A phenylalanine gives this site its character: an aromatic side chain midway along a target strand whose backbone can pair with a strand from a partner. The target is spermine/spermidine N-acetyltransferase from Mucilaginibacter, possibly one domain of it, and the binder is a 68-residue minibinder. Structures and binding effects alike are computed estimates here, and only experiments could confirm them.

Target: MEAYSAVAFTPEKIHTELSNPDSEFYFAIVDNEIGGYMKLNFGNAQTEPQSNDTLEIERIYVSGEHHGKKIGKLLLNFAIDIALNKQFGYIWLGVWEHNKQAIGFYEHSGFKPFGSHDFFLGDDRQVDLLMRKEL
Starting binder: NDDDDDDDDLAALLGRNAYVVRATPFLDADGYIWLRDADGRVLLIDPAGNRRAGKARLTPFNTAFYAF

A model of the two together, with the target as the first chain:
């Protein structure tokens, strides 16, 4: 454990982990510029135990300008289309319990809570809601 | 009513210059990690959660996990 922790912070190690073939990254391009990006995980790259017939949206980042919800919808629809084309049972994500805007966005897109996961920011216990959309 | 209009609606909302492309990570000579697409657009991925892409600042829309 401790020996691996001493090596875990090298840029090469992080790059190797990000290069996992079961993780995929996408840009949303708006007017020829990057307006957002998304990280999708499949199989064993998923951050919580799930089956091989599910897709995780680990990360969506969008512009903070007035186009952000439209860019988020573009990326979300792309991820849903991938899951549908692969005939997956559901698509899922975690969202911070106090991010009411994102929770509302995902609820309007057909996602529903199905669990939670604790994590820590220093000494502060935080909760992510796990949400999924049946396909 | 839902046939071909969904794609046109997204394009109209984003001015028809909006689409999604694959990006891949790479490590630069200074130890910074980036995402890049086939057209050479790059986005710096800061392990501390900061995101920089030219003039645009990206903010999390979904923060499922605070790891990169």
């Amino acid at each position: 454990m401790e020996a691996y922790s001493a090596v875990a912070f090298t840029p090469e190690k992080i790059h190797t982990e990000l290069s996992n073939p079961d993780s995929e990254f996408y840009f949303a391009i708006v007017d020829n510029e990057i307006g957002g990006y998304m990280k999708l995980n499949f199989g064993n790259a998923q951050t919580e135990p799930q089956s091989n017939d599910t897709l995780e949206i680990e990360r969506i980042y969008v512009s903070g300008e007035h186009h952000g919800k439209k860019i988020g919808k573009l990326l979300l629809n792309f991820a849903i289309d991938i899951a549908l084309n692969k005939q997956f049972g559901y698509i899922w994500l975690g969202v911070w319990e106090h991010n009411k805007q994102a929770i509302g966005f995902y609820e309007h897109s057909g996602f529903k809570p199905f669990g939670s996961h604790d994590f820590f920011l220093g000494d502060d216990r935080q909760v992510d809601l796990l949400m999924r959309k049946e396909l | 009513n839902d046939d071909d209009d969904d794609d046109d609606d997204l394009a109209a909302l984003l001015g028809r210059n909006a689409y999604v492309v694959r990006a891949t990570p790479f490590l630069d000579a200074d130890g910074y990690i980036w995402l890049r697409d086939a057209d050479g657009r790059v986005l710096l991925i800061d392990p501390a959660g900061n995101r920089r892409a030219g003039k645009a600042r990206l903010t999390p829309f979904n923060t499922a996990f605070y790891a990169f």

That phenylalanine is the target's Phe27. In the starting model, binder strand 1 ran alongside it, with backbone hydrogen bonds from Tyr19, Val21 and Ala23 to target Ile29, Phe27 and Phe25. Binder Leu35 and Leu43 also packed on Phe27, while Val20 faced a greasy patch of Tyr26, Leu74, Leu75 and Phe78. Further along, binder residues 58 to 61 met the target strand from Ile60 to Val62. Each trial below started from the best design so far, the template.

## Trial 1: positions 5, 66 and 67

The Asp5 to Leu, Tyr66 to Arg and Ala67 to Pro mutant was predicted to bind the target just as the template did, so the template stayed. In helix 1, Asp5 had touched nothing steadily, whereas Leu5 packed on target Lys70. In helix 2, Tyr66 had only grazed Leu121, and Arg66 formed a salt bridge with Glu56. Position 67, near the chain end, stayed free of contacts. The new contacts may have been too peripheral to matter.

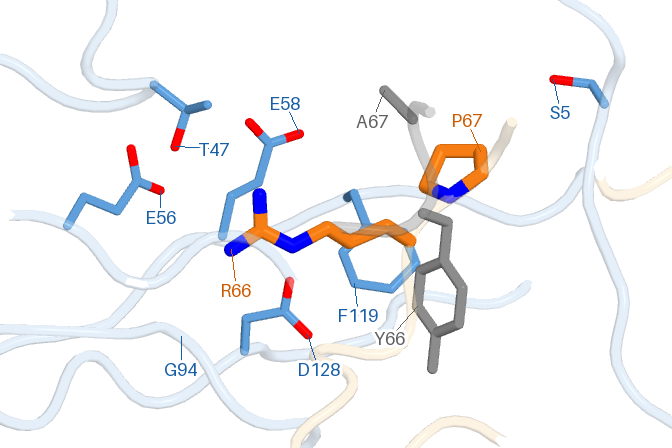
Tyr66 to Arg and Ala67 to Pro, with the old side chains in gray, the new ones in orange and target residues, including Glu56, in blue. The close-ups each come from a single predicted structure, whose polar contacts are dashed; the text follows the consensus of the predictions, so the two can differ.

## Trial 2: positions 13, 23 and 60

The binder was changed by Leu13 to Arg, Ala23 to Glu and Pro60 to Leu. What followed for predicted binding was severe impairment, and the template was kept. Leu13 in helix 1 had packed on target Lys70, Ala23 on Phe25 and Phe27, and Pro60 on Tyr61. The mutant's placement was too uncertain for its new contacts to be read. Glutamate is larger than alanine and charged, probably a poor match for two phenylalanines, but the three mutations cannot be separated.

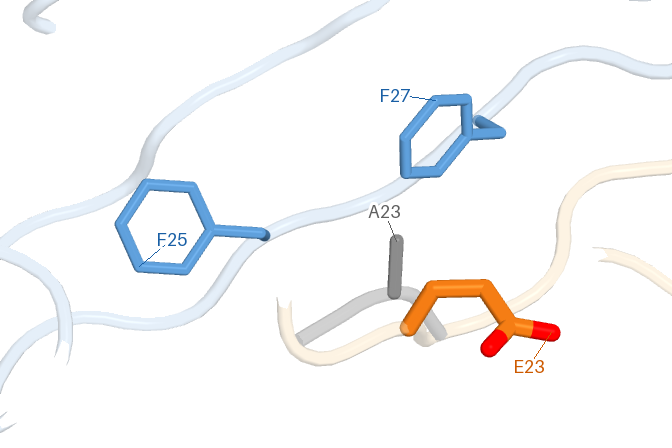
Ala23 to Glu beside target Phe25 and Phe27.

## Trial 3: positions 3, 53 and 66

Flag on Asp3 to Tyr, Ala53 to Val and Tyr66 to Arg: a predicted no-op for affinity. The template did not change. Positions 3 and 53, both in loops, had no steady target contact before or after. Arg66 made none either, where Tyr66 had brushed Leu121. The binder shifted somewhat in the model, and Leu10 came to pack on target Lys70. With so little contact at stake, a neutral result is unsurprising.

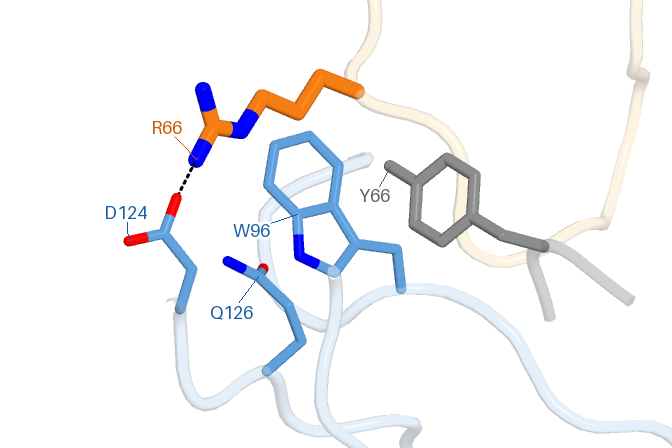
Tyr66 to Arg near target Trp96, Asp124 and Gln126, with the old binder laid onto the new pose.

## Trial 4: positions 60, 65, 66 and 68

Once Pro60 to Arg, Phe65 to Tyr, Tyr66 to His and Phe68 to Met were introduced, the binder became, by prediction, neither tighter nor weaker, and the template stood. Arg60 still packed on target Tyr61 and added a hydrogen bond to it. In helix 2, Tyr65 just reached Asp128, and His66 packed on Trp96. At the chain end, Met68 gave up Phe68's packing on Ile14 and Leu18. Gains and losses may have offset each other.

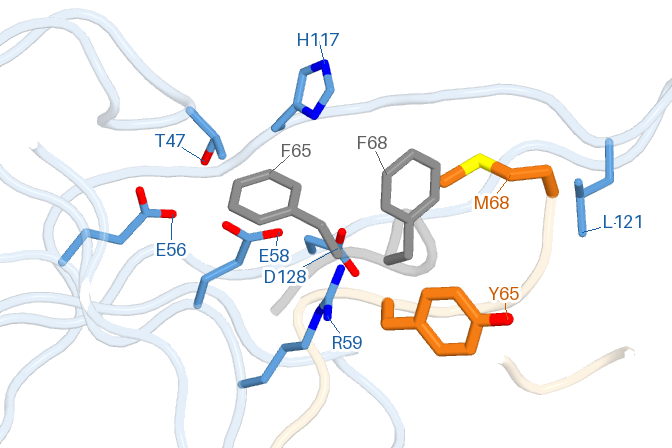
Phe65 to Tyr and Phe68 to Met, with target residues including Leu121 and Asp128.

## Trial 5: positions 20, 36, 43 and 58

Here Val20 to Thr, Arg36 to Ile, Leu43 to Ile and Leu58 to Val were examined. Predicted binding to the target was strongly diminished by them, and the template remained. Val20 in strand 1 had packed on Tyr26, Leu74, Leu75 and Phe78, Leu43 on Phe27 and Tyr37, and Leu58 on Gly36, Tyr61 and Val62. Arg36 had barely met Phe27. No dependable pose emerged for the mutant. Threonine's polar group was probably unwelcome in Val20's greasy surroundings, though its share of the loss is unknown.

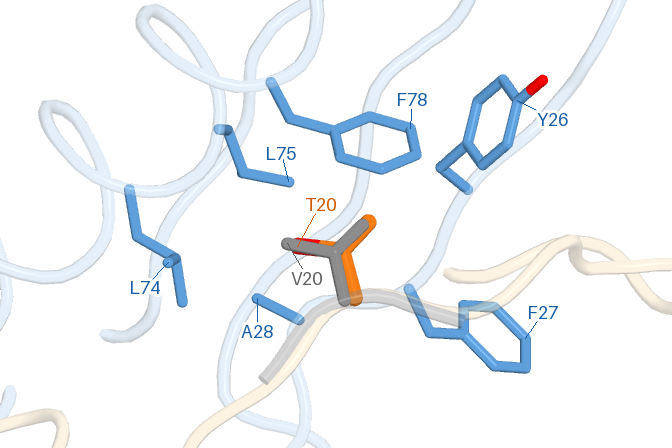
Val20 to Thr among target Tyr26, Leu74, Leu75 and Phe78.

## Trial 6: positions 13, 23 and 58

The Leu13 to Ala, Ala23 to Leu and Leu58 to Ile mutant was predicted to bind the target far less avidly than the template, which was retained. The contacts at risk were those of Leu13 with target Lys70, Ala23 with Phe25 and Phe27, and Leu58 with Gly36, Tyr61 and Val62. What replaced them could not be trusted in the model. Leucine's extra bulk at position 23 may have crowded the paired strands, but no single mutation can be blamed.

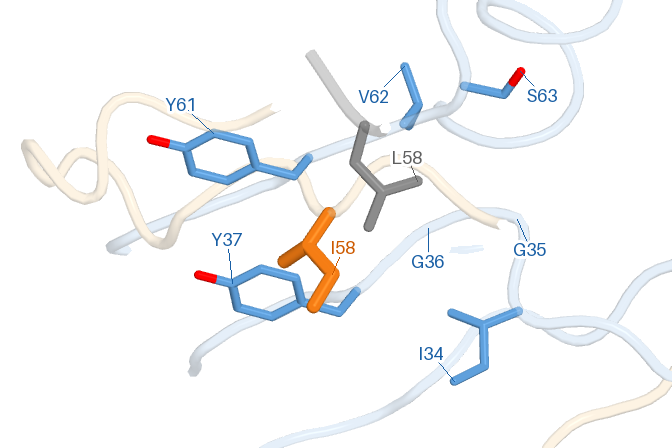
Leu58 to Ile near target Gly36, Tyr61 and Val62, with the variant laid onto the earlier design's pose.

## Trial 7: positions 19, 21 and 51

The binder was changed by Tyr19 to His, Val21 to Thr and Arg51 to Val. What followed for predicted binding was enhancement, and this mutant became the new template. In strand 1, His19 kept both the backbone pairing with target Ile29 and the packing on it. Thr21 kept its backbone pairing with Phe27 but lost the side chain's packing on Phe27 and Ile29. In strand 5, Arg51 had merely skimmed Tyr61, while Val51 packed on Tyr37 and Tyr61. That added nonpolar contact is a plausible source of the gain, though the three mutations came together.

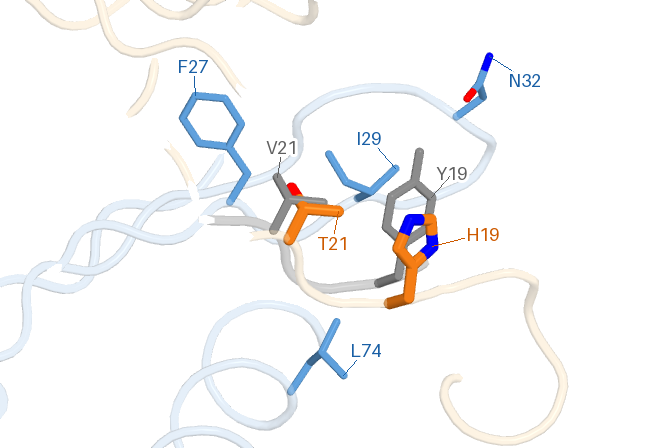
Tyr19 to His and Val21 to Thr beside target Phe27 and Ile29.

## Trial 8: positions 20, 36, 41 and 67

Flag on Val20 to Ile, Arg36 to Lys, Arg41 to Lys and Ala67 to Tyr: a predicted no-op for affinity. The template from trial 7 stayed. Ile20 still packed on target Tyr26, Leu74 and Phe78, exchanging Leu75 for Ala28. Lys36 grazed Phe27 as Arg36 had. Lys41 in strand 4 kept a hydrogen bond to Asn32 and its packing on Ile29 and Ile34, and Tyr67 made only light contacts. The replacements at 20, 36 and 41 preserved greasy or positive character, which probably explains the tolerance.

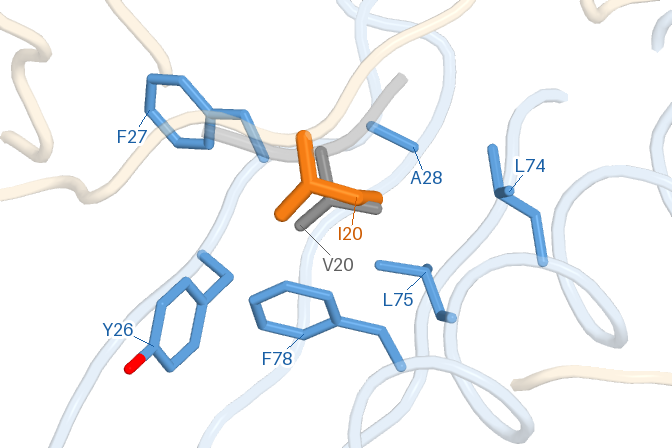
Val20 to Ile among target Tyr26, Ala28, Leu74 and Phe78.

## Trial 9: positions 20, 35, 62 and 65

Once Val20 to Ala, Leu35 to Gly, Asn62 to Lys and Phe65 to Ile were introduced, the binder became, by prediction, a much weaker one, and the template was unchanged. Leu35 in strand 3 had packed on target Phe25, Phe27 and Tyr37. In helix 2, Asn62 had hydrogen-bonded to Tyr106, and Phe65 had packed on Trp96, Phe119 and Leu121. The mutant could not be placed reliably. Alanine and glycine are smaller than the residues they replaced, so lost nonpolar contact probably contributed.

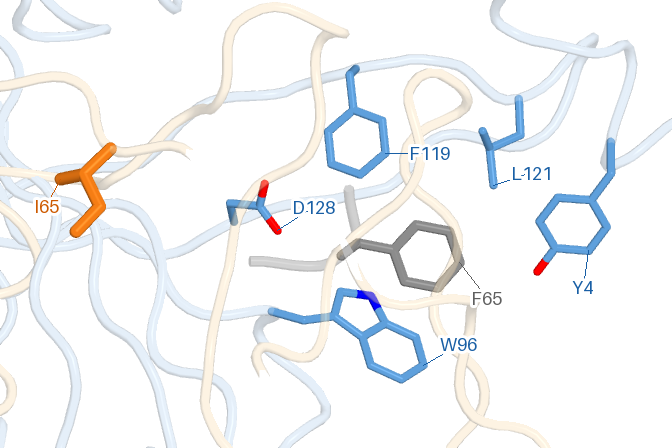
Phe65 to Ile near target Trp96, Phe119 and Leu121, with the variant laid onto the earlier design's pose.

## Trial 10: positions 13, 17, 36 and 61

Here Leu13 to Ile, Asn17 to Ile, Arg36 to Lys and Phe61 to Lys were examined. Predicted binding to the target was greatly diminished by them, and the template held. Phe61, starting helix 2, had packed on target Ile60, Val62, Gly72 and Phe105, among others. Lys61 kept no steady contact, and Ile13 lost Lys70. Ile17 retained its backbone pairing with Asp31, and Lys36 still grazed Phe27. The binder also shifted. Replacing an aromatic ring with a charged chain was probably costly here.

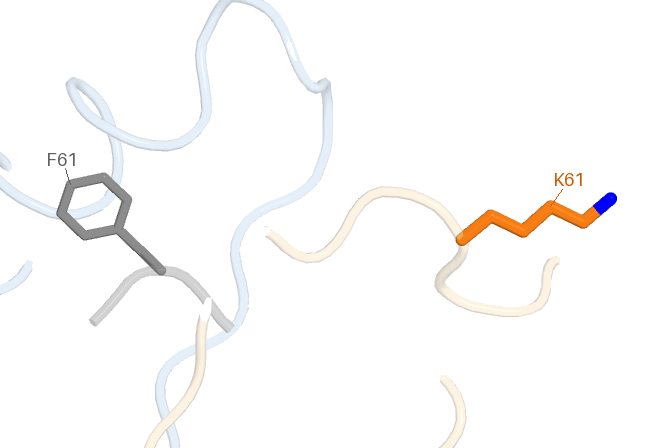
Phe61 to Lys, with the old binder laid onto the new pose and no target residue close enough to be drawn.

## Trial 11: positions 18, 33 and 58

The Ala18 to Gly, Ile33 to Tyr and Leu58 to Ile mutant was predicted to bind the target less avidly than the template, which stayed in place. Gly18 lost a light touch on target Leu74. Tyr33 in strand 3 kept the packing on Ile14 and Leu18 and added a hydrogen bond to Glu17. Ile58 still packed on Gly36, Tyr61 and Val62, but gave up Ser63 for Ile34 and Gly35. These contacts do not account for the loss.

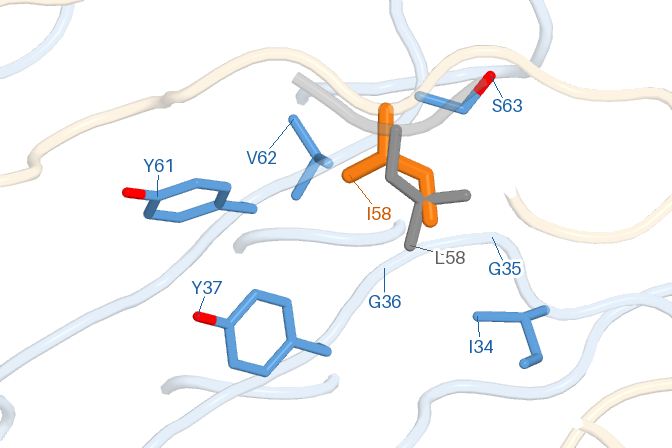
Leu58 to Ile near target Ile34, Gly36, Tyr61 and Ser63.

## Trial 12: positions 18, 21 and 27

The binder was changed by Ala18 to Pro, Thr21 to Val and Leu27 to Phe. What followed for predicted binding was no net effect, so the template kept Thr21. Pro18 made the same light touches as Ala18. Val21 regained packing on target Phe27 and Ile29 while keeping its backbone pairing. In strand 2, Phe27 of the binder only skimmed target Leu18, where Leu27 had packed on Ile14 and His15. The gain at 21 may have balanced the loss at 27.

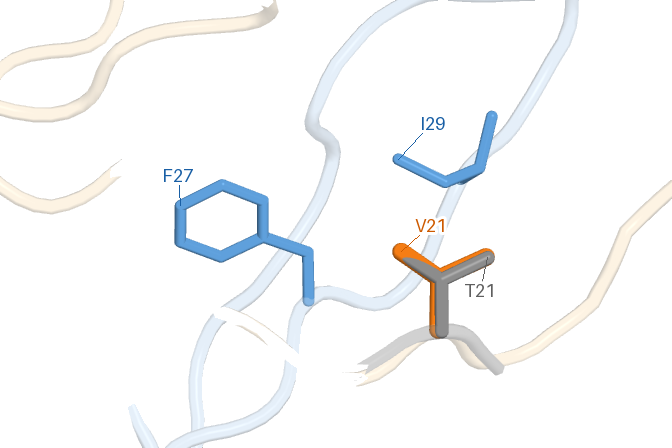
Thr21 to Val beside target Phe27 and Ile29.

## Trial 13: positions 2, 13, 36 and 53

Flag on Asp2 to Glu, Leu13 to Met, Arg36 to Tyr and Ala53 to Leu: a predicted affinity loss. The template was not replaced. Met13 kept target Lys70 and added His67. Glu2 lost a faint touch on Lys69, and Tyr36 grazed Phe27 much as arginine had. In its loop, Leu53 only brushed Ile34, on which Ala53 had packed. Leucine's greater size may have fitted poorly there, but the contacts give no clear verdict.

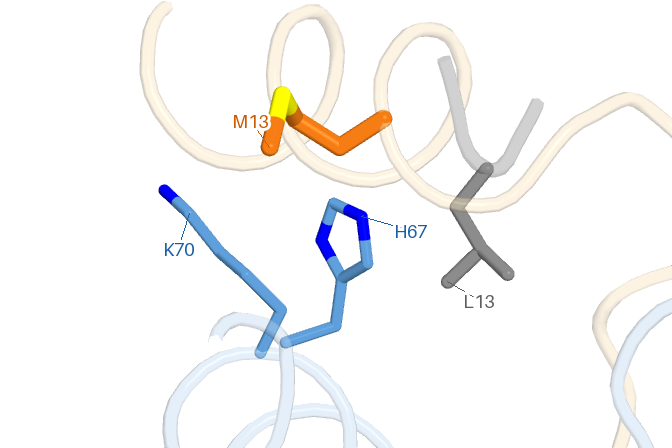
Leu13 to Met near target His67 and Lys70, with the old binder laid onto the new pose.

## Trial 14: positions 2, 7, 12 and 65

Once Asp2 to Thr, Asp7 to Thr, Ala12 to Thr and Phe65 to Tyr were introduced, the binder became, by prediction, neither tighter nor weaker, and the template continued. Thr2 and Thr7 lost only faint touches on target Lys69 and His108, and position 12 had no steady contact either way. Tyr65 kept packing on Phe119 and Leu121 but lost Trp96 and a backbone hydrogen bond to Asp128. Keeping an aromatic ring probably softened that change.

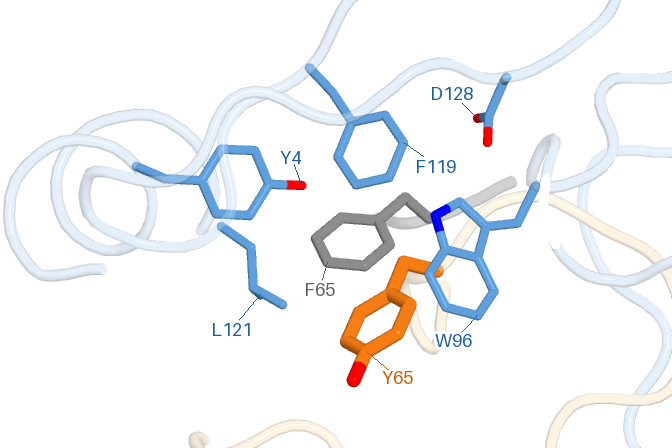
Phe65 to Tyr near target Trp96, Phe119, Leu121 and Asp128.

## Trial 15: positions 23, 27 and 43

Here Ala23 to Leu, Leu27 to Met and Leu43 to Phe were examined. Predicted binding to the target was severely diminished by them, and the template survived. Ala23 had paired with target Phe25 and packed on Phe25 and Phe27. Leu27 had packed on Ile14 and His15, and Leu43 on Phe27, Ile34 and Tyr37. The mutant's position at the site was unreliable. Larger side chains at 23 and 43 may have been hard to accommodate, though their effects cannot be told apart.

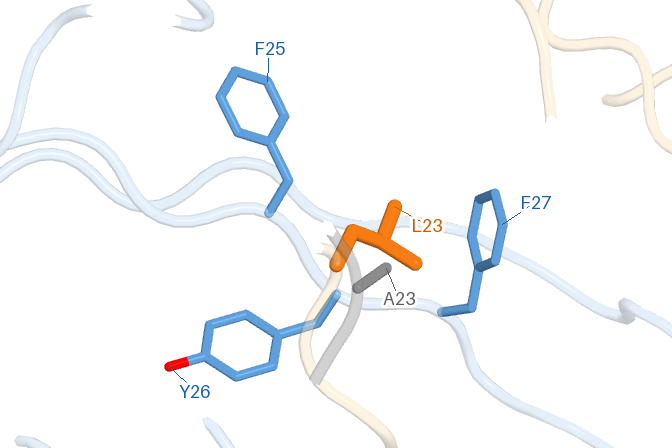
Ala23 to Leu beside target Phe25, Tyr26 and Phe27.

## Trial 16: positions 18, 43 and 68

The Ala18 to Ser, Leu43 to Thr and Phe68 to Tyr mutant was predicted to bind the target less avidly than the template, which was left as it was. Ser18 made the same light touches as Ala18, and position 68 had no steady contact before or after. Thr43 still packed on target Phe27 and Ile34 but lost Tyr37. Threonine is smaller and more polar than leucine, so position 43 is the likeliest source of the loss.

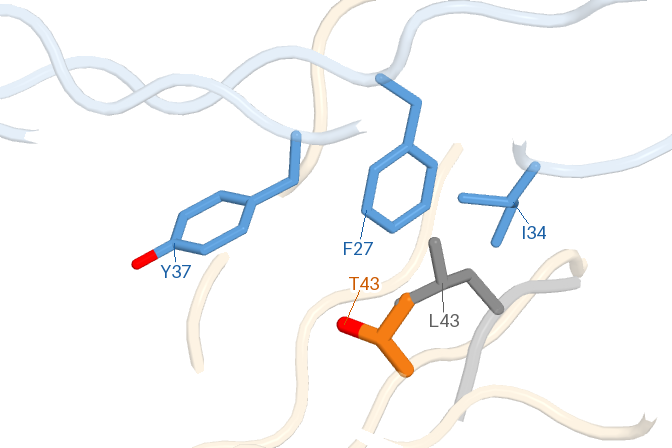
Leu43 to Thr near target Phe27, Ile34 and Tyr37.

## Trial 17: positions 2, 3, 33 and 56

The binder was changed by Asp2 to Met, Asp3 to Tyr, Ile33 to Leu and Ala56 to Arg. What followed for predicted binding was enhancement, and the mutant became the template. Met2 and Tyr3 made no steady contact. Leu33 kept target Leu18, dropped Ile14 and gained Phe9 and Glu17. In its loop, Ala56 had touched nothing steadily, while Arg56 formed salt bridges with Glu33 and Glu65, hydrogen-bonded to the backbone of Ile34 and packed on Ser63. Pairing a positive side chain with two acids probably helped, though the mutations were not tested apart.

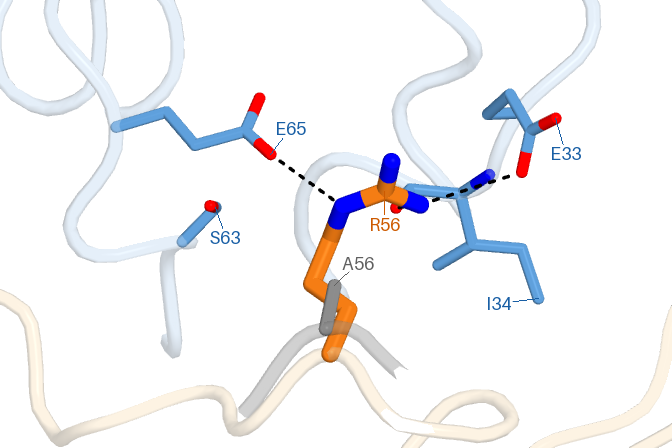
Ala56 to Arg with target Glu33, Ile34, Ser63 and Glu65.

## The final design

The template after trial 17 was the best design overall, predicted to bind better than the starting one. It carried the mutations of trials 7 and 17.

Final binder: NMYDDDDDDLAALLGRNAHVTRATPFLDADGYLWLRDADGRVLLIDPAGNVRAGKRRLTPFNTAFYAF

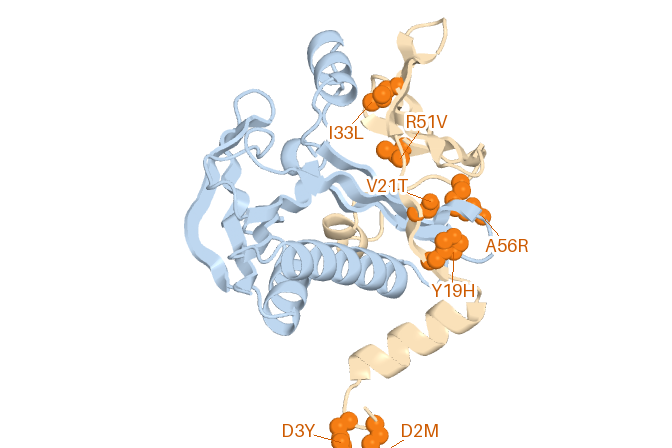
The whole final complex, with the target in pale blue, the binder in pale orange and the side chains that differ from the start as orange spheres.

## What this target wants from a binder

The predictions favor a strand laid along target residues 25 to 29, paired through the backbones of binder residues 19, 21 and 23. Position 20 wants a greasy side chain of valine's or isoleucine's size; threonine and alanine appeared only in much weaker mutants. Position 21 accepted valine or threonine. Position 23 is best left as alanine, since glutamate and leucine both came with large losses, always in company.

Around this strand, leucine is the safest choice at 43 and 58, where every substitute came in a weaker mutant. Position 33 suits leucine or isoleucine. Phenylalanine at 61 covers a broad nonpolar surface, and lysine there coincided with a large loss. Position 65 tolerated tyrosine in place of phenylalanine, whereas isoleucine came in a much weaker set.

Two additions accompanied the gains: valine at 51, against Tyr37 and Tyr61, and arginine at 56, facing Glu33 and Glu65. Neither was isolated. Position 66 is permissive, having taken arginine or histidine without a predicted change.

The things to avoid are polar or undersized residues in the greasy contacts, bulk at position 23, and charge in place of the aromatic ring at 61. A new contact alone is no guarantee: several mutants gained one without any predicted benefit.